Mutating a nanobody against a bacterial pentapeptide repeat protein

The target was a bacterial pentapeptide repeat-containing protein: MKKINFMLLLFLCLTGQIFGYNPEDLGKLQNSKNCPKCDLSGANFYETDLQEADLSGAILHLANLRRANLSGADLSGAMLFRADLFGADLTNTNLMGAKFCNTILPFGSIAVKDC

The starting nanobody, numbered sequentially along its chain, was: QVQLQESGGGLVQAGGSLRLSCAASGRVSSSFTFGWFRQAPGKEREFVAAISLSDGSTNYADSVKGRFTISRDNAKNTVYLQMNSLKPEDTAVYYCAAEDIDFEGGASSYWGQGTQVTVSS

Predicted complex (target, then binder):
């Protein structure tokens, strides 16, 4: 069994756990906009074109969605705790069953529905 | 369905003041947030200010804090942007916008046609 240095473990926690997303899932989203139930926690979608994307059930905790184009996207059942949607376009976005806690909305209000 | 009509734009000298109005027609509920955005030629549309109808909370872009004030008149379904100490860099088309986020359904947004504000030096 290999010893893990405490400092190395701390660095892994800070780098891996803070961002949290699954790189294969991020690749799926980038290639097809079809990423239901994907783990996208902490991912950076600043000014990203996610128009009509399937993000149903996606884990988007702490994601940076500032100024993202989410028009027509499916966010049903998505987990958006502490996600930042400031300036995002949510026109015709499906939010059925999505979860919000400390979520920054496009016009700057903070959603606390699911805290 | 909500329609937004801006008014009050025009030409003003630097250091002057202007008040924009946004009249909303149609079905407006307390879940709406109203905002002002602006777009200068060759630049992306940027946020200016917003007011939540549910609790009256406001938010401002750093570039306008202390100079601009957003407010509302519930009886008239009208939102105002009072712009004081205007600078040439405030020159832009100003858009009123409204957002209704239904957490058990979907989001809707509505945009006005824009009103020109020109600040001369």
């Amino acid at each position: 069994m290999k010893k893990i240095n405490f400092m190395l473990l701390l660095f892994l926690c800070l780098t891996g756990q803070i961002f949290g997303y699954n790189p294969e899932d991020l690749g799926k989203l980038q290639n097809s906009k079809n990423c239901p139930k994907c783990d996208l926690s902490g991912a950076n979608f600043y000014e990203t074109d996610l128009q009509e994307a399937d993000l149903s059930g996606a884990i988007l905790h702490l994601a940076n969605l500032r100024r993202a184009n989410l028009s027509g996207a499916d966010l049903s059942g998505a987990m958006l705790f502490r996600a930042d949607l400031f300036g995002a376009d949510l026109t015709n976005t499906n939010l059925m069953g999505a979860k919000f806690c400390n979520t920054i909305l496009p016009f700057g209000s903070i959603a606390v529905k699911d805290c | 369905q909500v329609q937004l009509q801006e008014s009050g734009g025009g030409l003003v000298q630097a250091g002057g003041s202007l008040r924009l109005s946004c009249a909303a027609s149609g079905r407006v509920s307390s879940s709406f947030t109203f905002g002002w955005f602006r777009q200068a030629p060759g630049k992306e549309r940027e946020f200016v200010a917003a007011i939540s109808l549910s609790d009256g909370s406001t938010n401002y872009a750093d570039s306008v804090k202390g100079r601009f004030t957003i407010s509302r008149d519930n009886a008239k379904n009208t939102v105002y942007l009072q712009m004081n100490s205007l600078k040439p860099e405030d020159t832009a088309v100003y858009y009123c916008a409204a957002e209704d986020i239904d957490f058990e359904g979907g989001a809707s947004s509505y945009w006005g046609q824009g009103t020109q504000v020109t600040v001369s030096s």

All structures and effects here were computed by comparing predicted complexes, and none was measured.

The first mutant changed binder Ala97 to Trp and Gly106 to Trp in CDR3. Ala97 had rested against target Phe107, and Gly106 had grazed target Thr93 and Leu95. The mutant scored below the starting design and was dropped. It had no reliable binding pose, perhaps because tryptophan needed more room than one or both sites offered.

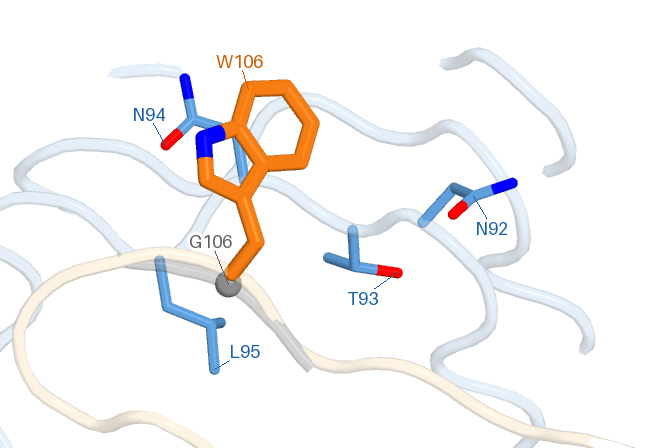
Gly106 to Trp near target Asn92, Thr93 and Leu95, with the old residue gray, the new one orange and target residues blue. In every panel, a dashed line is a polar contact in that particular model; only those that persist from model to model count as bonds in the text.

Next came Glu104 to Leu and Ala107 to Ser in CDR3. Glu104 had skimmed target Met96 and Lys113, while Ala107 touched target Leu90 and shared backbone hydrogen bonds with target Asn92 and Thr93. Predicted affinity was lower, so the starting design stayed. In a shifted pose, Leu104 met target Phe100 and Leu105 but Ser107 held no contact, suggesting that the new packing could not repay the lost backbone pairing.

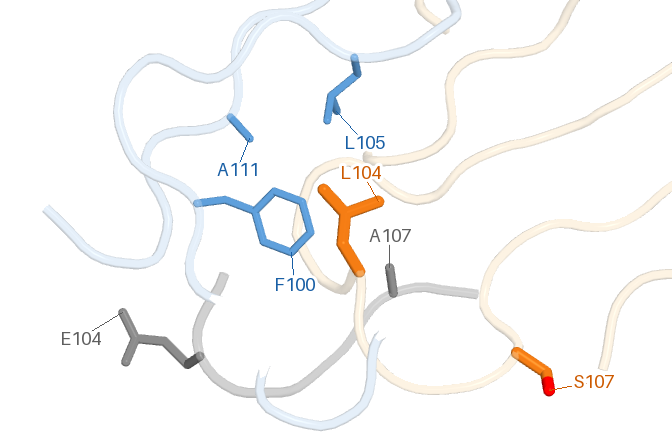
Glu104 to Leu and Ala107 to Ser, with target Phe100, Leu105 and Ala111 and the old binder overlaid on the new pose.

The third mutant combined Ser52 to Met in CDR2 with Ile101 to Glu, Phe103 to Leu and Gly105 to Arg in CDR3. Ser52 had grazed target Ser109, Ile101 and Phe103 had covered the area around target Leu105, and Gly105 had paired with the backbone of target Leu95 and Met96. The set was predicted to weaken binding greatly and was discarded. No dependable pose emerged, possibly because two charges had landed beside hydrophobic surface.

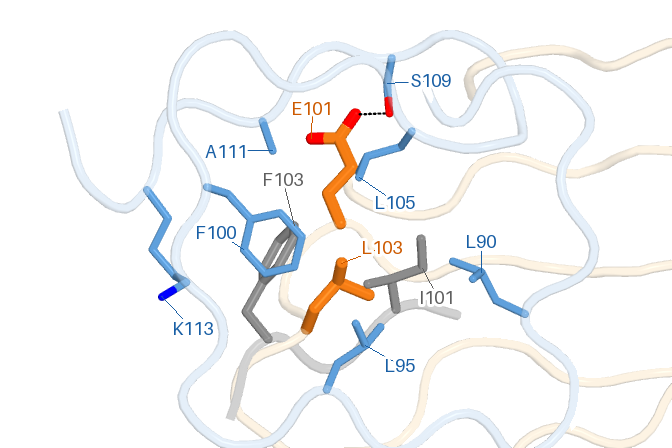
Phe103 to Leu and Ile101 to Glu near target Leu95, Phe100 and Leu105.

Glu99 to Leu and Ser109 to Gln followed in CDR3. Glu99 had lain against target Pro106 and Phe107, and binder Ser109 had hydrogen-bonded to target Thr91. This mutant was predicted to bind more tightly and became the best design so far. Leu99 kept the same nonpolar neighbors, probably without the cost of burying a charge. The longer Gln109 hydrogen-bonded to the backbone of target Ala88 and Leu90 while still engaging target Thr91, so either mutation could have helped.

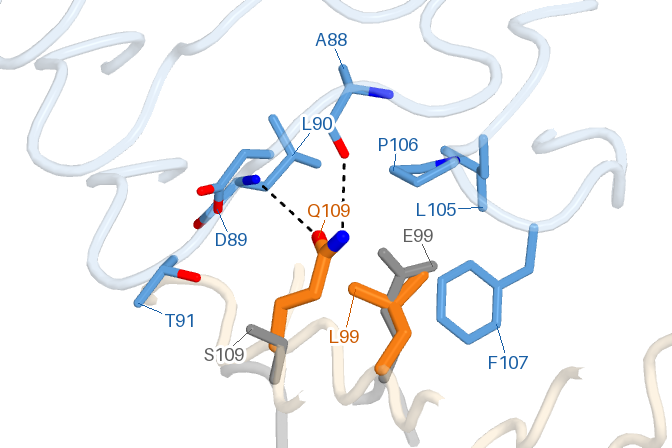
Ser109 to Gln and Glu99 to Leu with target Ala88, Leu90, Thr91, Pro106 and Phe107.

Onto that design went Ser31 to Thr in CDR1, Ser52 to Gln, Glu104 to Arg and Gly106 to Lys. Neither serine had a stable contact, while Glu104 lightly touched target Met96 and Lys113, and Gly106 skimmed target Asn94 and its neighbors. Predicted affinity was higher, and all four were kept. Gln52 hydrogen-bonded to target Ser109, Arg104 met target Met96, and Lys106 met target Asn92, so longer reach may have helped. Leu99 also gained target Leu90, Ile101 moved from target Leu105 to Leu95, and Phe103 left target Phe100 and Ala111.

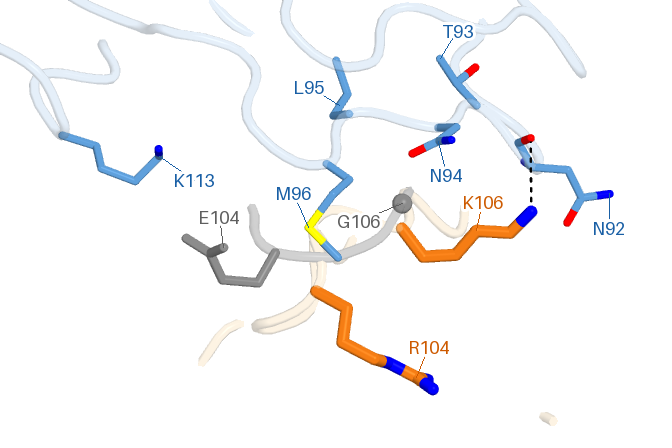
Gly106 to Lys and Glu104 to Arg near target Asn92, Met96 and Lys113.

Gln52 to Val and Ala107 to Trp then altered the binder's hydrogen-bond partners for target Ser109, Asn92 and Thr93. The mutant scored far below the best design so far. It could not be placed reliably. Valine has no side-chain hydrogen bond to offer, and tryptophan may have pushed the paired backbones apart.

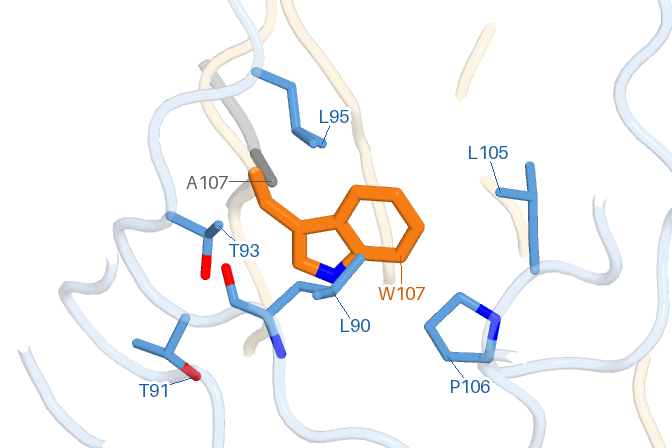
Ala107 to Trp, overlaid on the earlier pose, near target Leu90, Thr93 and Leu95.

Another CDR3 mutant carried Ala98 to Phe and Arg104 to Leu. Ala98 had just reached target Phe107, and Arg104 had leaned on target Met96. Predicted affinity was much lower. With no trustworthy pose the cause was unclear, though a ring at the base of CDR3 might have distorted the loop.

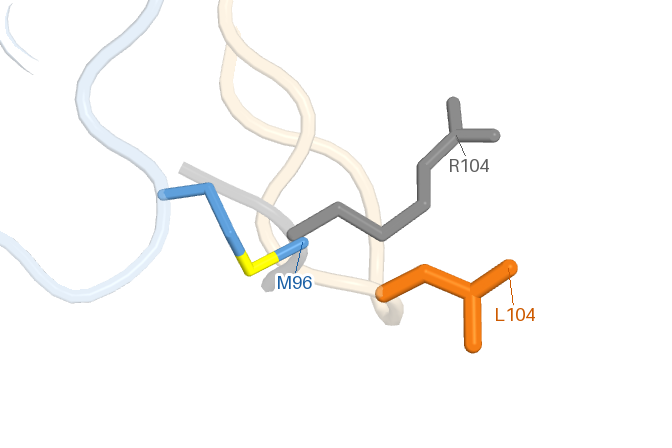
Arg104 to Leu, overlaid on the earlier pose, beside target Met96.

Ala97 to Phe, Arg104 to Phe, Gly105 to Tyr and Ala107 to Gln came together. The first two positions had touched target Phe107 and Met96, and the others had paired with the target backbone. The result was predicted to bind far more weakly. Its placement was uncertain, plausibly because three small residues close to the target had all grown.

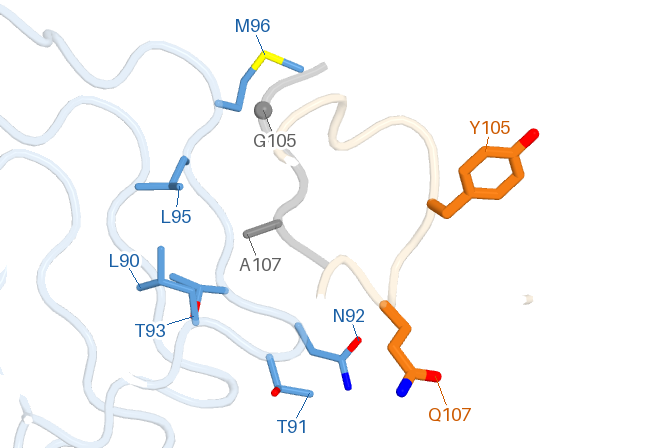
Ala107 to Gln and Gly105 to Tyr, overlaid on the earlier pose, along target Asn92, Thr93 and Leu95.

The next mutations were Phe34 to Ile in CDR1, Asn59 to Val in CDR2, Leu99 to Ser and Ile101 to Val. Phe34 and Asn59 had brushed target Phe107, Leu99 had bridged target Leu90, Pro106 and Phe107, and Ile101 had met target Leu95. They were predicted to weaken binding sharply. No clear pose formed, and the shorter side chains at 99 and 101 may have left that hydrophobic surface poorly covered.

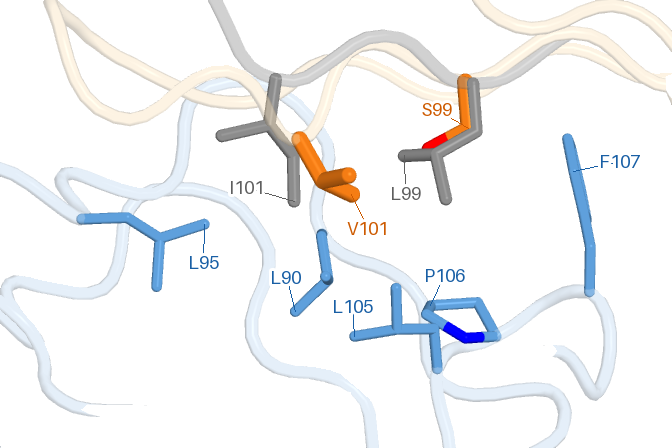
Leu99 to Ser and Ile101 to Val with target Leu90, Leu95, Pro106 and Phe107.

Ser29 to Thr in CDR1 and Asp100 to Asn in CDR3 changed residues with no lasting target contact. The pair scored above the best design so far and was carried forward. Neither new residue engaged the target, and Leu99 lost touch with target Leu90, so the contacts did not explain the gain.

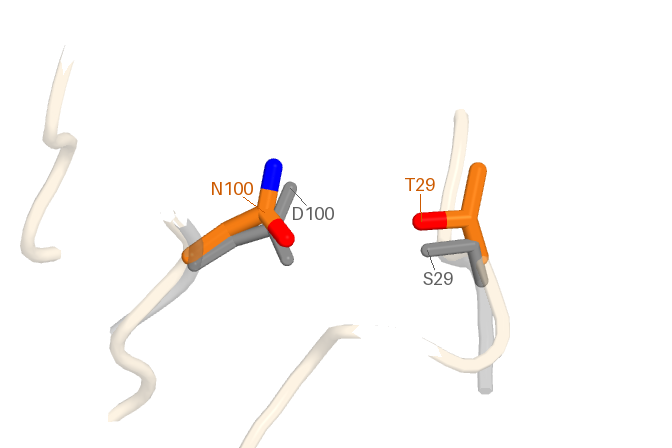
Ser29 to Thr and Asp100 to Asn, with no target residue near enough to draw.

Phe34 to Tyr and Gly35 to His in CDR1 were joined by Ile101 to Met and Gly105 to Leu. The first two had grazed target Phe107, and the others had engaged target Leu95. Predicted affinity was far lower. In a shifted pose, His35 reached target Phe107 and Ser109, and Met101 spread over target Leu95, Phe100 and Leu105. However, Leu105 of the binder lacked the glycine's backbone bond, and binder Thr33 left target Phe107, losses that may have outweighed the added packing.

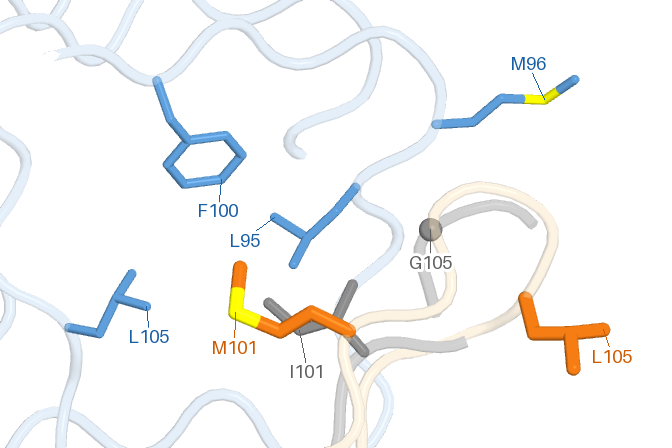
Ile101 to Met and Gly105 to Leu near target Leu95, Met96, Phe100 and Leu105.

Phe34 to Tyr, at the edge of target Phe107, was also tried with Ser108 to Gln, where the serine had skimmed target Leu90 and Asn92. This mutant was predicted to bind more weakly and was set aside. Tyr34 kept its marginal contact and Gln108 had none, which offered little explanation.

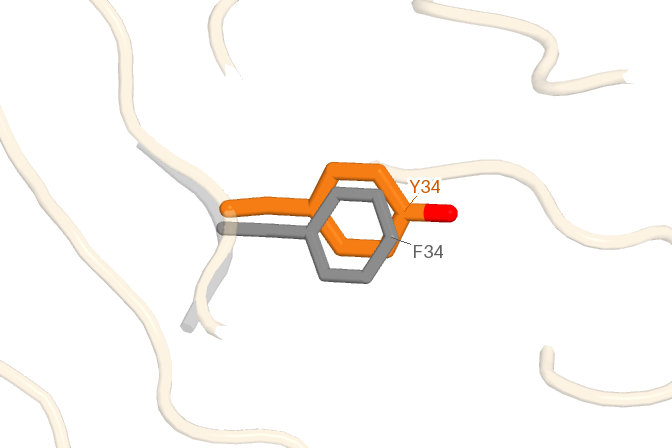
Phe34 to Tyr, with no target residue near enough to draw.

Val28 to Ile and Ser30 to Asp in CDR1 came with Ala50 to Ser in CDR2 and Phe103 to Pro. By then only Ala50 among these touched the target, lightly, at its Phe107. The set was predicted to strengthen binding and was adopted. Ser50 pressed against target Phe107 and hydrogen-bonded to its backbone, while binder Asn59 settled against target Gly108. The other three made no stable contact, so the new hydroxyl was a plausible cause, though it was never tested alone.

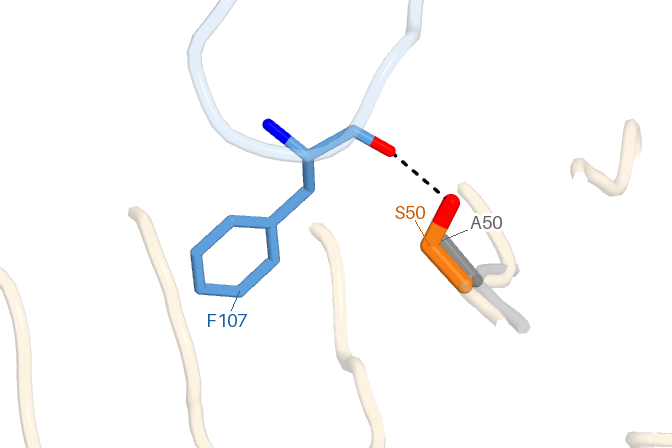
Ala50 to Ser beside target Phe107.

Ile101 to Glu and Arg104 to Asn replaced residues that lay against target Leu95 and grazed target Met96, respectively. The mutant scored far below the best design so far. Like the earlier Glu101 mutant it had no reliable pose, consistent with a carboxylate being unwelcome beside leucine.

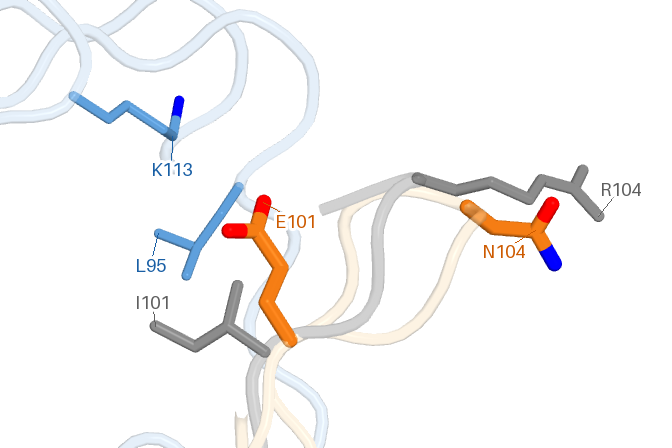
Ile101 to Glu and Arg104 to Asn with target Leu95 and Lys113.

Gly35 to Ile and Ser108 to Ile changed binder residues on the fringes of target Phe107 and of target Leu90 and Asn92. Predicted affinity dropped steeply. The complex was poorly defined, perhaps because branched side chains crowded these margins.

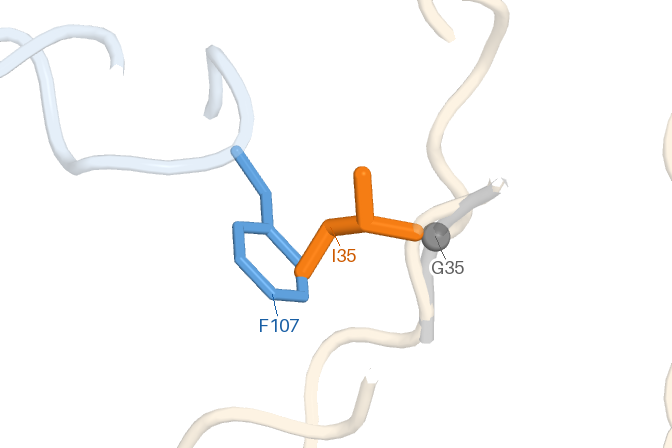
Gly35 to Ile, overlaid on the earlier pose, beside target Phe107.

Gly35 to Ala, Gln52 to Leu, Leu99 to Phe and Ala107 to Asn were made together. Gly35 had bordered target Phe107, Gln52 had bonded to target Ser109, Leu99 again spanned target Leu90, Pro106 and Phe107, and Ala107 had paired with target Asn92 and Thr93. The mutant was predicted to bind much more weakly. Ala35 met target Phe107 and Phe99 added target Leu95 and Leu105, but the hydrogen bonds from binder positions 52, 105 and 107 disappeared. Extra hydrophobic contact apparently could not replace them.

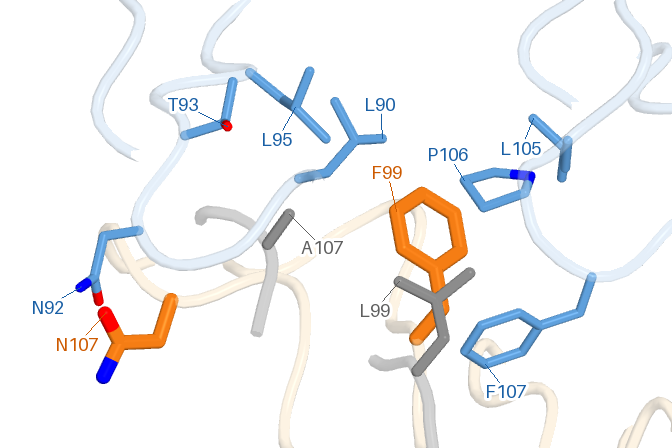
Leu99 to Phe and Ala107 to Asn among target Leu90, Asn92, Thr93, Leu95 and Phe107.

Another mutant combined Phe34 to Glu, Gln52 to Arg, Leu99 to Ile and Ala107 to Pro. Phe34 and Leu99 had adjoined target Phe107, while Gln52 and Ala107 had bonded to target Ser109, Asn92 and Thr93. It scored far below the best design so far and had no dependable pose. Proline lacks a backbone amide hydrogen and may have broken the pairing, although the other mutations could have contributed.

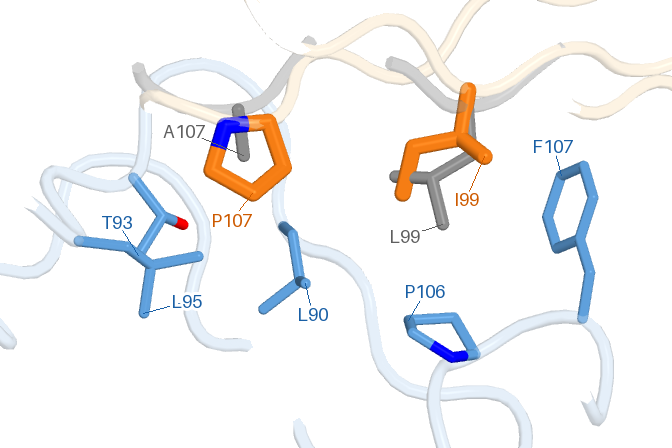
Ala107 to Pro and Leu99 to Ile, overlaid on the earlier pose, near target Leu90, Thr93 and Phe107.

The best design overall was the one that introduced Ser50. It carried Ile28, Thr29, Asp30, Thr31, Ser50, Gln52, Leu99, Asn100, Pro103, Arg104, Lys106 and Gln109, had a confidently modelled interface, and was predicted to bind far more tightly than the start.

Its sequence was: QVQLQESGGGLVQAGGSLRLSCAASGRITDTFTFGWFRQAPGKEREFVASIQLSDGSTNYADSVKGRFTISRDNAKNTVYLQMNSLKPEDTAVYYCAALNIDPRGKASQYWGQGTQVTVSS

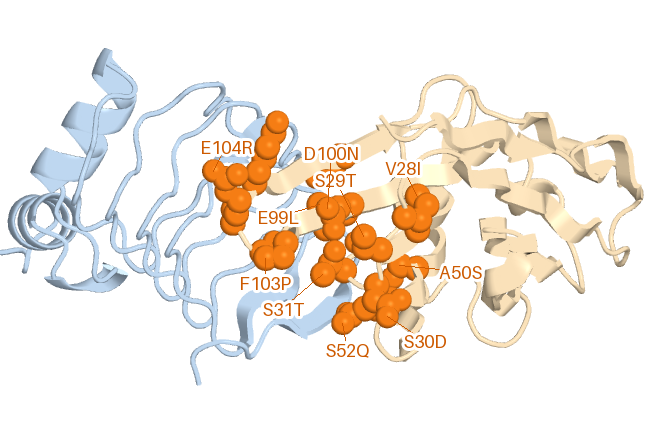
The whole final complex, with the target pale blue, the binder pale orange and side chains that differ from the start as orange spheres.

The predictions favored a binder that surrounded target Phe107 with Thr33, Phe37, Phe47, Ala97 and Leu99, and covered target Leu95 with Ile101. They also favored small Gly105 and Ala107, whose backbones paired with target Leu95, Asn92 and Thr93. Every mutant that replaced either scored lower, though always alongside other mutations. Around this core, neutral polar Ser50, Gln52 and Gln109 supplied hydrogen bonds, and framework Glu44 formed a salt bridge with target Arg67. The predicted patterns to avoid were bulk at binder positions 35, 97, 105 and 107, negative charge at 99 or 101, and hydrophobic contact gained at the expense of backbone pairing.